# A nanobody against the helical surface of FliS

A tyrosine, set among leucines and acidic side chains, marks this helical site on FliS, a flagellar secretion chaperone from a Gammaproteobacteria bacterium. The binder is a 122-residue nanobody. All structures and binding effects here are computed, and none is measured.

Target sequence: MNMTAATVAIDEYRSSGVLGDVERSDAHGLVNLLFKGAIDHMLAANGYIERKQKQEKAVRITKAIAILDGLRSSLNIVDGGEIAQNLDDLYDYMQRRLVVANADDDASIINEVMGLLREIQEAWNTMPYEARI

Starting nanobody: QVQLQESGGGLVQAGGSLRLSCAVSGSILSIKTIGWYRQAPGKQREFVASIDVLLSTKYRDSVKGRFTISRDNAKNTVYLQMNSLKPEDTAVYYCNAEPLSPGEGEPGEDYWGQGTQVTVSS

Backbone model:
């Protein structure tokens, strides 16, 4: 059984009831849904920090970390070279920062991670379509 | 909070090479853009090269093809490989870091190193 981590993360994302049309579509669209899902969870976590709802915050941070794991598993490290390795380093860094943000209830760290993920999302969406594969 | 330590400057003959290093006192992955500026005596500080967190590079036109910027995430270090050096490359070279800051990161909050002297003799 060969499920990619992106497929597993998408199944988890779909079980939350967010989207229904992604599994047969292109990889570009799949990755965009992962970006959006992770950002949405981090925004929700910031709201829960503000309202002092620690359990709800932790659930959202955990889901964001799982989505980042899916993004890491989708990378072609062997053939992707320096760029794929750099992205894996960035996703790993983001996960480690989110663990700290969860422990410390620190929204500024969540904002740091969202900012980095938005930079990646912007680069992903400005690539020519045929280069994205 | 971020500290930058340059090294690798020195005296070199025209046509020679040097490699500058900028070590970051934290995670280089928290920095949106890091790079090099230089300042010759009596001149304004000028951009030389930069690399962003996604490995996109930019170069001043006068150094394209001669200088290469790169980074090593494991060592938290950025390098500037300077080849085919010319006397007009003589300057103090400064490392500069623009932090990643969604919702903050004022333009005046870049971090600067103390600089390293590069002197290219004819």
């Amino acid at each position: 059984m060969n499920m990619t981590a992106a497929t597993v993360a998408i199944d988890e994302y779909r079980s939350s009831g967010v989207l229904g049309d992604v599994e047969r579509s292109d990889a570009h669209g799949l990755v965009n849904l992962l970006f959006k899902g992770a950002i949405d969870h981090m925004l929700a976590a910031n709201g829960y920090i503000e309202r002092k709802q620690k359990q709800e915050k932790a659930v959202r941070i955990t889901k964001a970390i799982a989505i980042l794991d899916g993004l890491r598993s989708s990378l072609n490290i062997v053939d992707g070279g320096e760029i794929a390795q750099n992205l894996d380093d960035l996703y790993d860094y983001m996960q480690r920062r989110l663990v700290v943000a969860n422990a410390d209830d620190d929204a500024s760290i969540i904002n740091e991670v969202m900012g980095l993920l938005r930079e990646i999302q912007e680069a992903w969406n400005t690539m020519p379509y045929e280069a994205r594969i | 909070q971020v500290q930058l330590q340059e090294s690798g400057g020195g005296l070199v003959q025209a046509g020679g090479s040097l490699r500058l290093s900028c070590a970051v006192s934290g995670s280089i992955l928290s920095i949106k853009t890091i790079g090099w500026y230089r300042q010759a005596p009596g001149k304004q500080r000028e951009f030389v090269a930069s690399i962003d967190v996604l490995l996109s590079t930019k170069y001043r036109d006068s150094v394209k093809g001669r200088f290469t910027i790169s980074r090593d995430n494991a060592k938290n270090t950025v390098y500037l490989q300077m080849n085919s050096l010319k006397p007009e490359d003589t300057a103090v070279y400064y490392c500069n870091a623009e932090p990643l800051s969604p919702g903050e990161g004022e333009p005046g909050e870049d971090y600067w190193g103390q600089g390293t002297q590069v002197t290219v003799s004819s």

Numbering is sequential along each chain and follows no antibody scheme. In the starting model, the binder's CDR1 loop rests on target Tyr93 and pairs with Glu119, CDR2 covers target Asn86 and nearby hydrophobic residues, and CDR3 reaches target Leu116. Each step mutates the current lead, the best design so far, and is compared with it.

## CDR3 and CDR1

Step 1. Binder Leu100 lies against target Gly115, Leu116 and Glu119. Would L100N compromise the binder's hold?

Prediction: Unlikely; the hold probably tightens, and this becomes the current lead. Asn100 keeps only the Leu116 contact, while binder Ser27 eases off target Tyr93 and binder Val53 off Leu116. A polar amide may suit these acidic surroundings, but the contacts do not explain the gain.

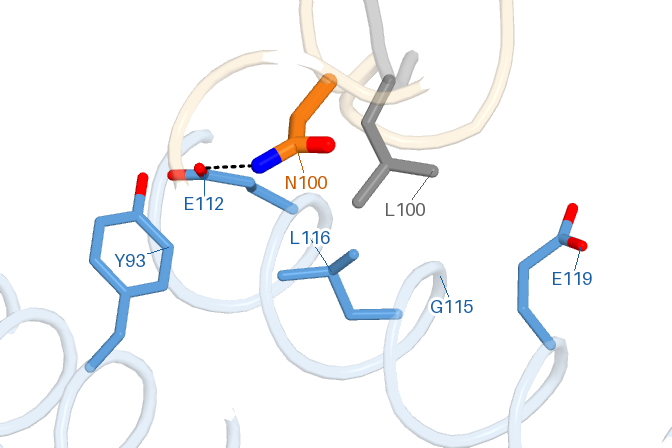
L100N near target Gly115, Leu116 and Glu119, with the old side chain gray, the new one orange and target residues blue. In every panel, a dashed line is a polar contact in that particular model; only those that persist from model to model count as bonds in the text.

Step 2. Binder Ser30 grazes target Tyr93. With S30G, does the binder become less sticky?

Prediction: No, it is modelled as about equally sticky, so Ser30 stays. Gly30 brushes target Tyr93 and Glu112, and the serine hydroxyl apparently adds little.

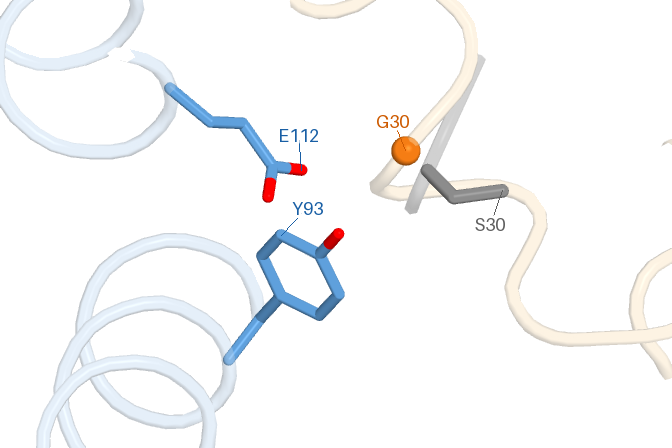
S30G beside target Tyr93 and Glu112.

Step 3. Binder Leu29 rests on target Asp89, Leu90 and Tyr93, and Asn100 on target Leu116. Binder Ser27 skims Tyr93, while Pro102 skims target Ser108, Asn111 and Glu112. How do S27G, L29Y, N100D and P102N together change affinity?

Prediction: They probably lower it sharply and are dropped. No reliable bound arrangement emerges. Asp100 might be repelled by nearby target glutamates, but no single mutation can be blamed.

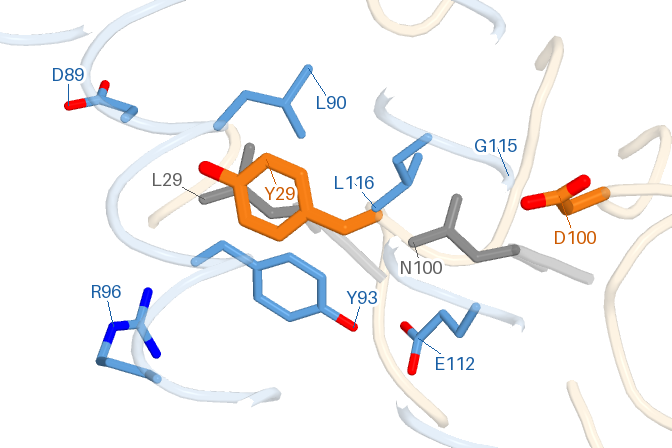
L29Y and N100D with target Asp89, Tyr93, Glu112 and Leu116.

## CDR2 and its neighbors

Step 4. Binder Leu55 nestles against target Glu82, Ile83 and Asn86. What would you expect from L55S?

Prediction: Expect much weaker binding, so Leu55 stays. The nanobody can no longer be placed with confidence. Serine is probably too short and polar to cover Ile83 and the carbon atoms of its neighbors.

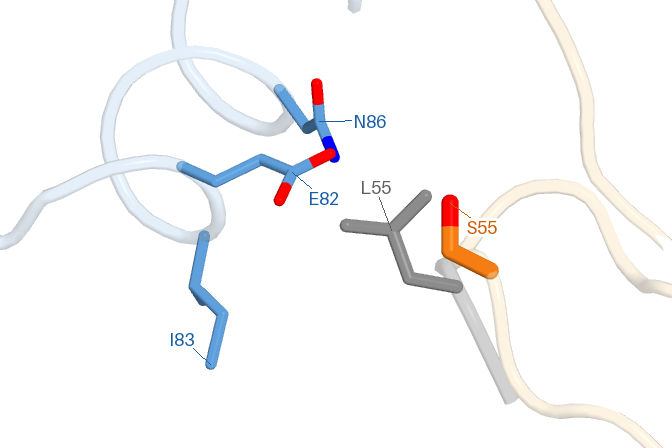
L55S with target Glu82, Ile83 and Asn86.

Step 5. Binder Leu29 sits on the target's Tyr93 patch, and Lys32 forms a salt bridge with target Glu119. Binder Val53 touches target Leu90 and hydrogen-bonds through its backbone to Asn86, while binder Ser101 grazes target Glu112. Do L29I, K32R, V53Y and S101Q make a better, worse or equivalent binder?

Prediction: A far worse binder is expected, with no dependable placement, and the set is discarded. Branching at 29 or bulk at 53 could disturb the fit, though neither is tested alone.

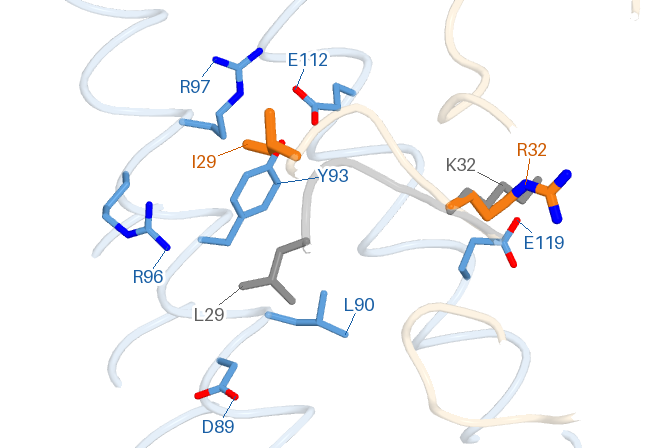
L29I and K32R laid onto the earlier design's pose, near target Leu90, Tyr93 and Glu119.

Step 6. Binder Leu54 contacts target Glu119 and Ile120, and Leu55 covers the target's Ile83 patch. Binder Asn100 meets target Leu116, with Pro102 lightly touching around target Asn111. Would L54T, L55I, N100D and P102W compromise the hold?

Prediction: Yes, probably severely, and none is kept. The modelled complex is too uncertain to read contacts from. Reshaping both CDR2 leucines may spoil their packing, but the CDR3 mutations could also be responsible.

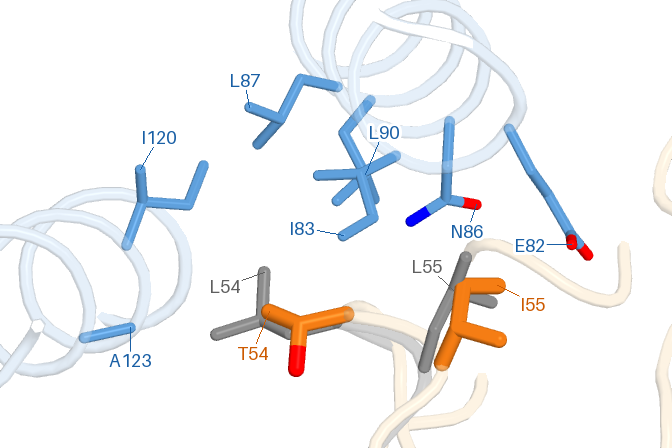
L54T and L55I laid onto the earlier design's pose, near target Ile83, Asn86 and Ile120.

## The salt bridge and the rim

Step 7. Binder Lys32 pairs with target Glu119. Does K32R make the binder less sticky?

Prediction: No, computed binding is about the same, and Lys32 remains. Arginine preserves the salt bridge, suggesting that either long, positive side chain serves here.

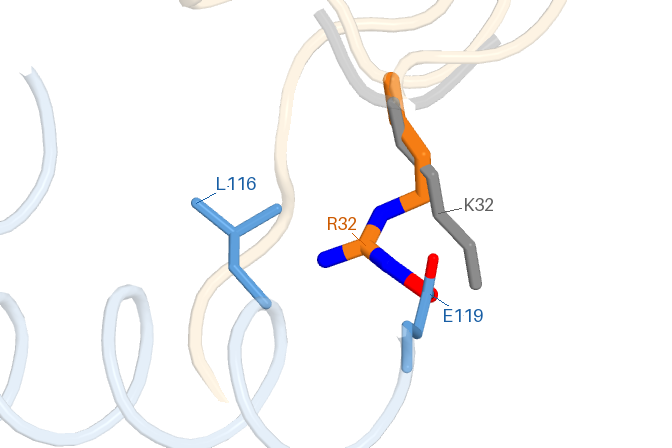
K32R with target Leu116 and Glu119.

Step 8. Binder Ser30 only just reaches target Tyr93. How does S30V change affinity?

Prediction: It probably lowers it greatly, so serine is retained. No convincing bound structure is found. Since glycine is tolerated, valine's branched side chain may crowd the site or distort the loop.

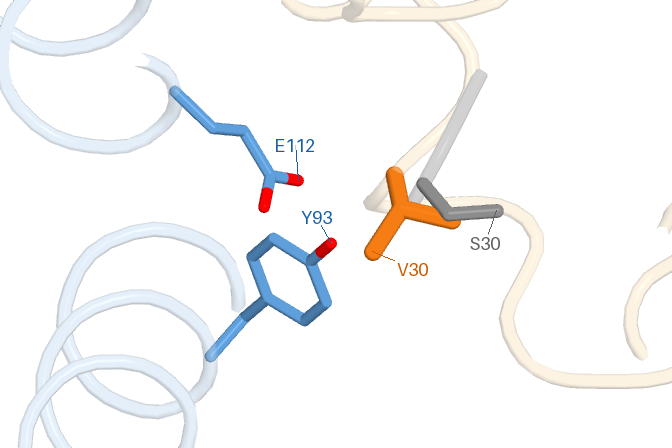
S30V laid onto the earlier design's pose, beside target Tyr93 and Glu112.

Step 9. Binder Ile31 and Pro99 make no lasting target contact, Asn100 leans on target Leu116, and Pro102 skims target Ser108, Asn111 and Glu112. What would you expect from I31L, P99S, N100Y and P102E?

Prediction: Expect much weaker binding, leaving the current lead unchanged. Tyr100 covers target Gly115, Leu116 and Glu119, and Glu102 meets target Asn111. Binder Lys32 and Val53 gain packing, but framework Asn73 loses its hydrogen bond to target Asp89. Removing prolines may loosen CDR3, and the added glutamate faces an acidic surface, possibly outweighing the extra contact.

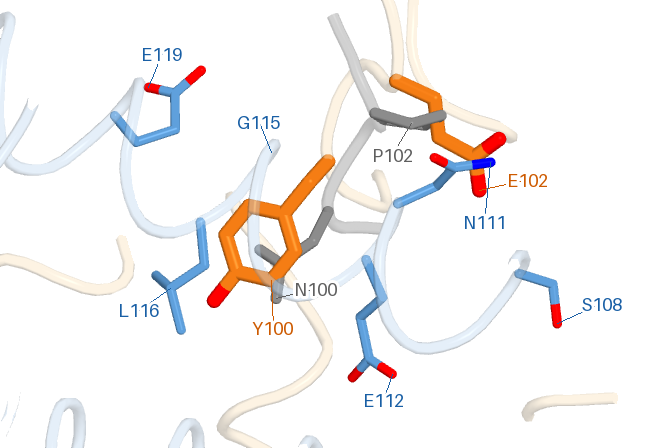
N100Y and P102E near target Asn111, Leu116 and Glu119, with the old binder laid onto the new pose.

Step 10. Binder Ser101 brushes target Glu112. Is S101A better, worse or equivalent?

Prediction: Roughly equivalent in the model, so Ser101 stays. Alanine has no persistent target contact, which suggests that serine's light touch matters little.

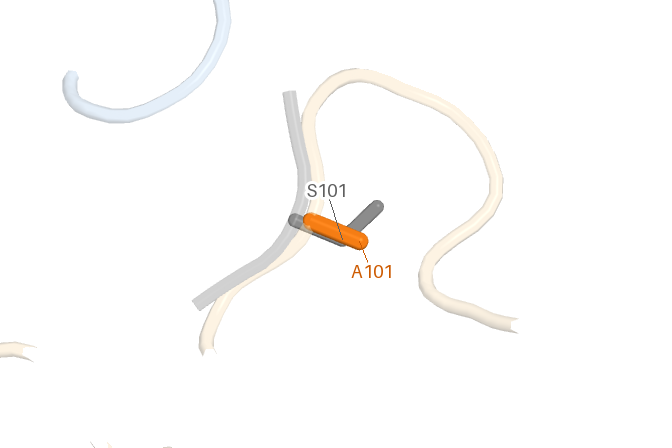
S101A, with no target residue close enough to be drawn.

## Around target Tyr93 and Asn111

Step 11. Binder Leu29 presses against target Asp89, Leu90 and Tyr93. Would L29F compromise the hold?

Prediction: Unlikely; the hold probably tightens, and Phe29 joins the current lead. It touches the same residues, although binder Asn73 loses its hydrogen bond to Asp89. The broader, nonpolar ring plausibly covers Leu90 and the aromatic Tyr93 more fully.

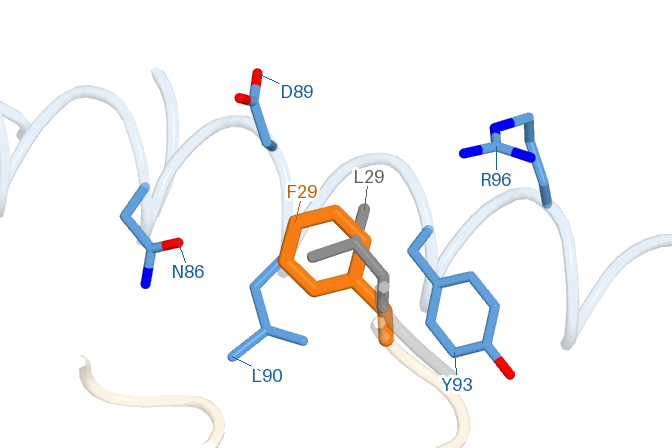
L29F with target Asp89, Leu90 and Tyr93.

Step 12. Binder Ile31, Ile34, Gly103 and Asp110 all lack consistent target contacts. With I31L, I34V, G103A and D110Q, does the binder become less sticky?

Prediction: No, it is predicted to become stickier, and all four enter the current lead. Ala103 forms a backbone-to-backbone hydrogen bond with target Asn111 and rests against Asn111 and Met114. The other three still make no regular contact. Ala103 offers a plausible explanation, but changes in loop packing or the removal of a negative charge could contribute too.

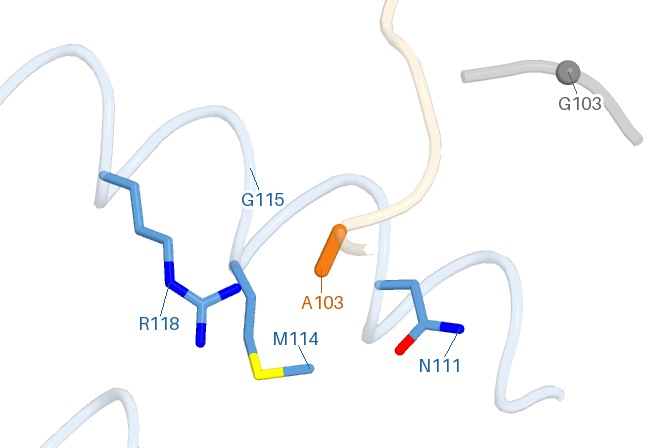
G103A near target Asn111 and Met114, with the old binder laid onto the new pose.

Step 13. Binder Phe29 covers the target's Tyr93 patch, Lys32 pairs with target Glu119, Leu55 lies over target Ile83, and Ser101 grazes target Asn111 and Glu112. How do F29Y, K32Y, L55Y and S101Y change affinity?

Prediction: They probably lower it steeply and are not kept. The model gives no trustworthy complex. Tyrosine cannot supply the salt bridge's positive charge and may fit poorly at 29 or 55, but these effects cannot be separated.

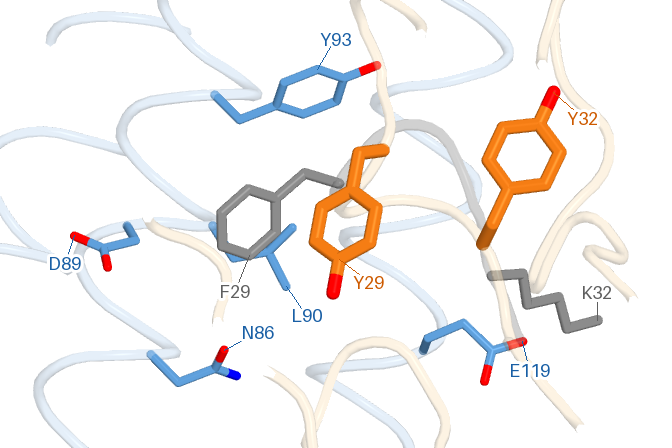
F29Y and K32Y laid onto the earlier design's pose, near target Asp89, Tyr93 and Glu119.

Step 14. Binder Ser30 now lightly touches target Tyr93 and Glu112. What would you expect from S30W?

Prediction: Expect far weaker binding, so Ser30 remains. Trp30 hydrogen-bonds to Tyr93, and binder Asn73 regains its bond to target Asp89. However, binder Asn100 loses the hydrogen bond and packing that it has with Glu112 in the current lead. As with valine, a larger side chain seems to disrupt its surroundings.

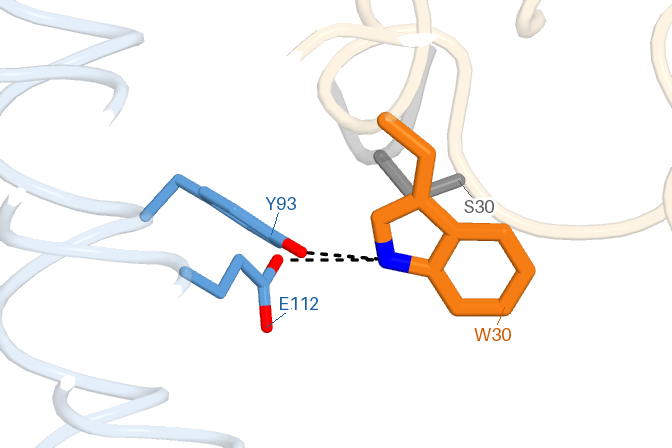
S30W beside target Tyr93 and Glu112.

Step 15. Binder Ser27 now rests on target Tyr93, Leu54 on target Glu119 and Ile120, and Leu55 on the target's Ile83 patch. Binder Ser101 skims target Asn111 and Glu112. Do S27L, L54K, L55H and S101P make a better, worse or equivalent binder?

Prediction: Likely a far worse binder, so the current lead stands. Its position on the target is unresolved. Charged or polar replacements for the CDR2 leucines may sacrifice hydrophobic packing, though the other mutations cloud the cause.

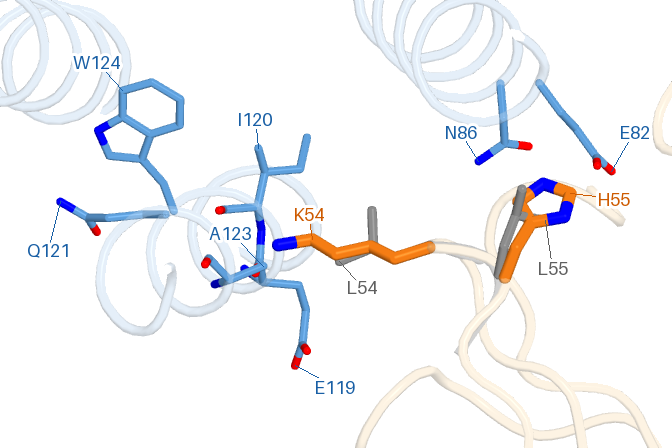
L54K and L55H laid onto the earlier design's pose, near target Glu82, Asn86, Glu119 and Ile120.

Step 16. Binder Phe29 occupies the target's Tyr93 patch, and Asn100 bonds to target Glu112 while touching Leu116. Binder Pro102 grazes target Asn111 and Glu112, and Ala103 engages target Asn111 and Met114. Would F29L, N100Y, P102E and A103G compromise the hold?

Prediction: Yes, probably by a wide margin, and none is adopted. Leu29 keeps the same partners, Tyr100 retains only Leu116, and Gly103 loses its contacts. Glu102 hydrogen-bonds to Asn111, while binder Val53 and Asn73 recover contacts with target Leu116 and Asp89, respectively. Those additions apparently cannot offset the combined loss of the ring at 29 and the earlier CDR3 contacts.

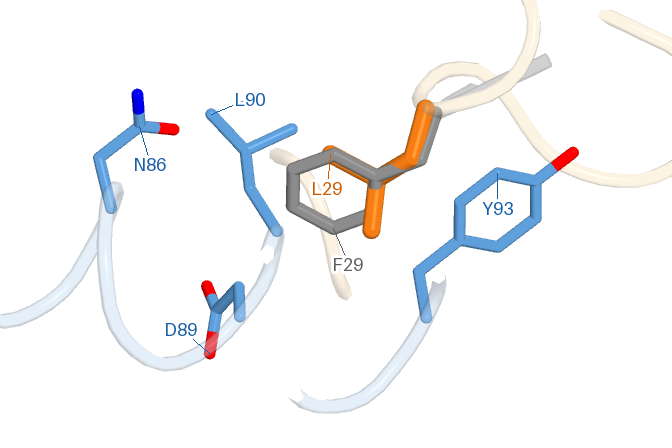
F29L with target Asp89, Leu90 and Tyr93.

## The whole interface

The best design comes from step 12 and carries L29F, I31L, I34V, L100N, G103A and D110Q. It is predicted to bind far better than the starting nanobody, with a confidently modelled interface.

Final sequence: QVQLQESGGGLVQAGGSLRLSCAVSGSIFSLKTVGWYRQAPGKQREFVASIDVLLSTKYRDSVKGRFTISRDNAKNTVYLQMNSLKPEDTAVYYCNAEPNSPAEGEPGEQYWGQGTQVTVSS

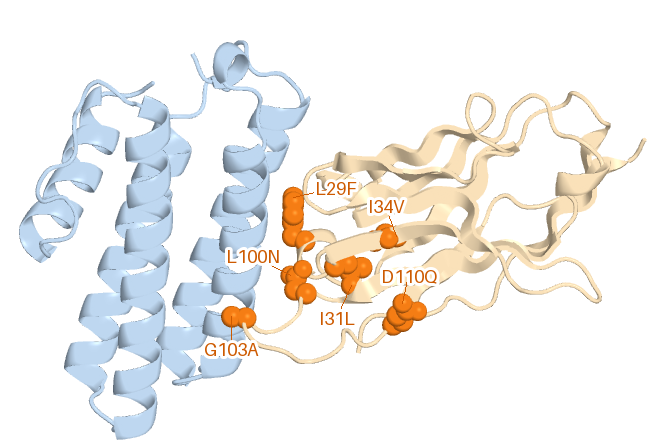
The final complex, with the target pale blue, the binder pale orange and side chains that differ from the start as orange spheres.

The predictions favor hydrophobic packing bordered by polar contacts. Binder position 29 does better with phenylalanine than leucine against target Asp89, Leu90 and Tyr93. In CDR2, Val53, Leu54 and Leu55 cover target Leu90, Ile120 and Ile83, respectively, with the clearest evidence for Leu55. The Val53 backbone and framework Asn73 hydrogen-bond to target Asn86, and either lysine or arginine at binder position 32 pairs with target Glu119. In CDR3, the models favor Asn100 beside target Glu112 and Leu116, and Ala103 against target Asn111 and Met114, although alanine's benefit is never isolated.

The predictions argue against branched or bulky residues at binder position 30 and a small polar residue at 55. They also disfavor the tested combinations that replace the CDR2 leucines or put acidic residues at 100 or 102. On this surface, an added contact does not by itself mean stronger predicted binding.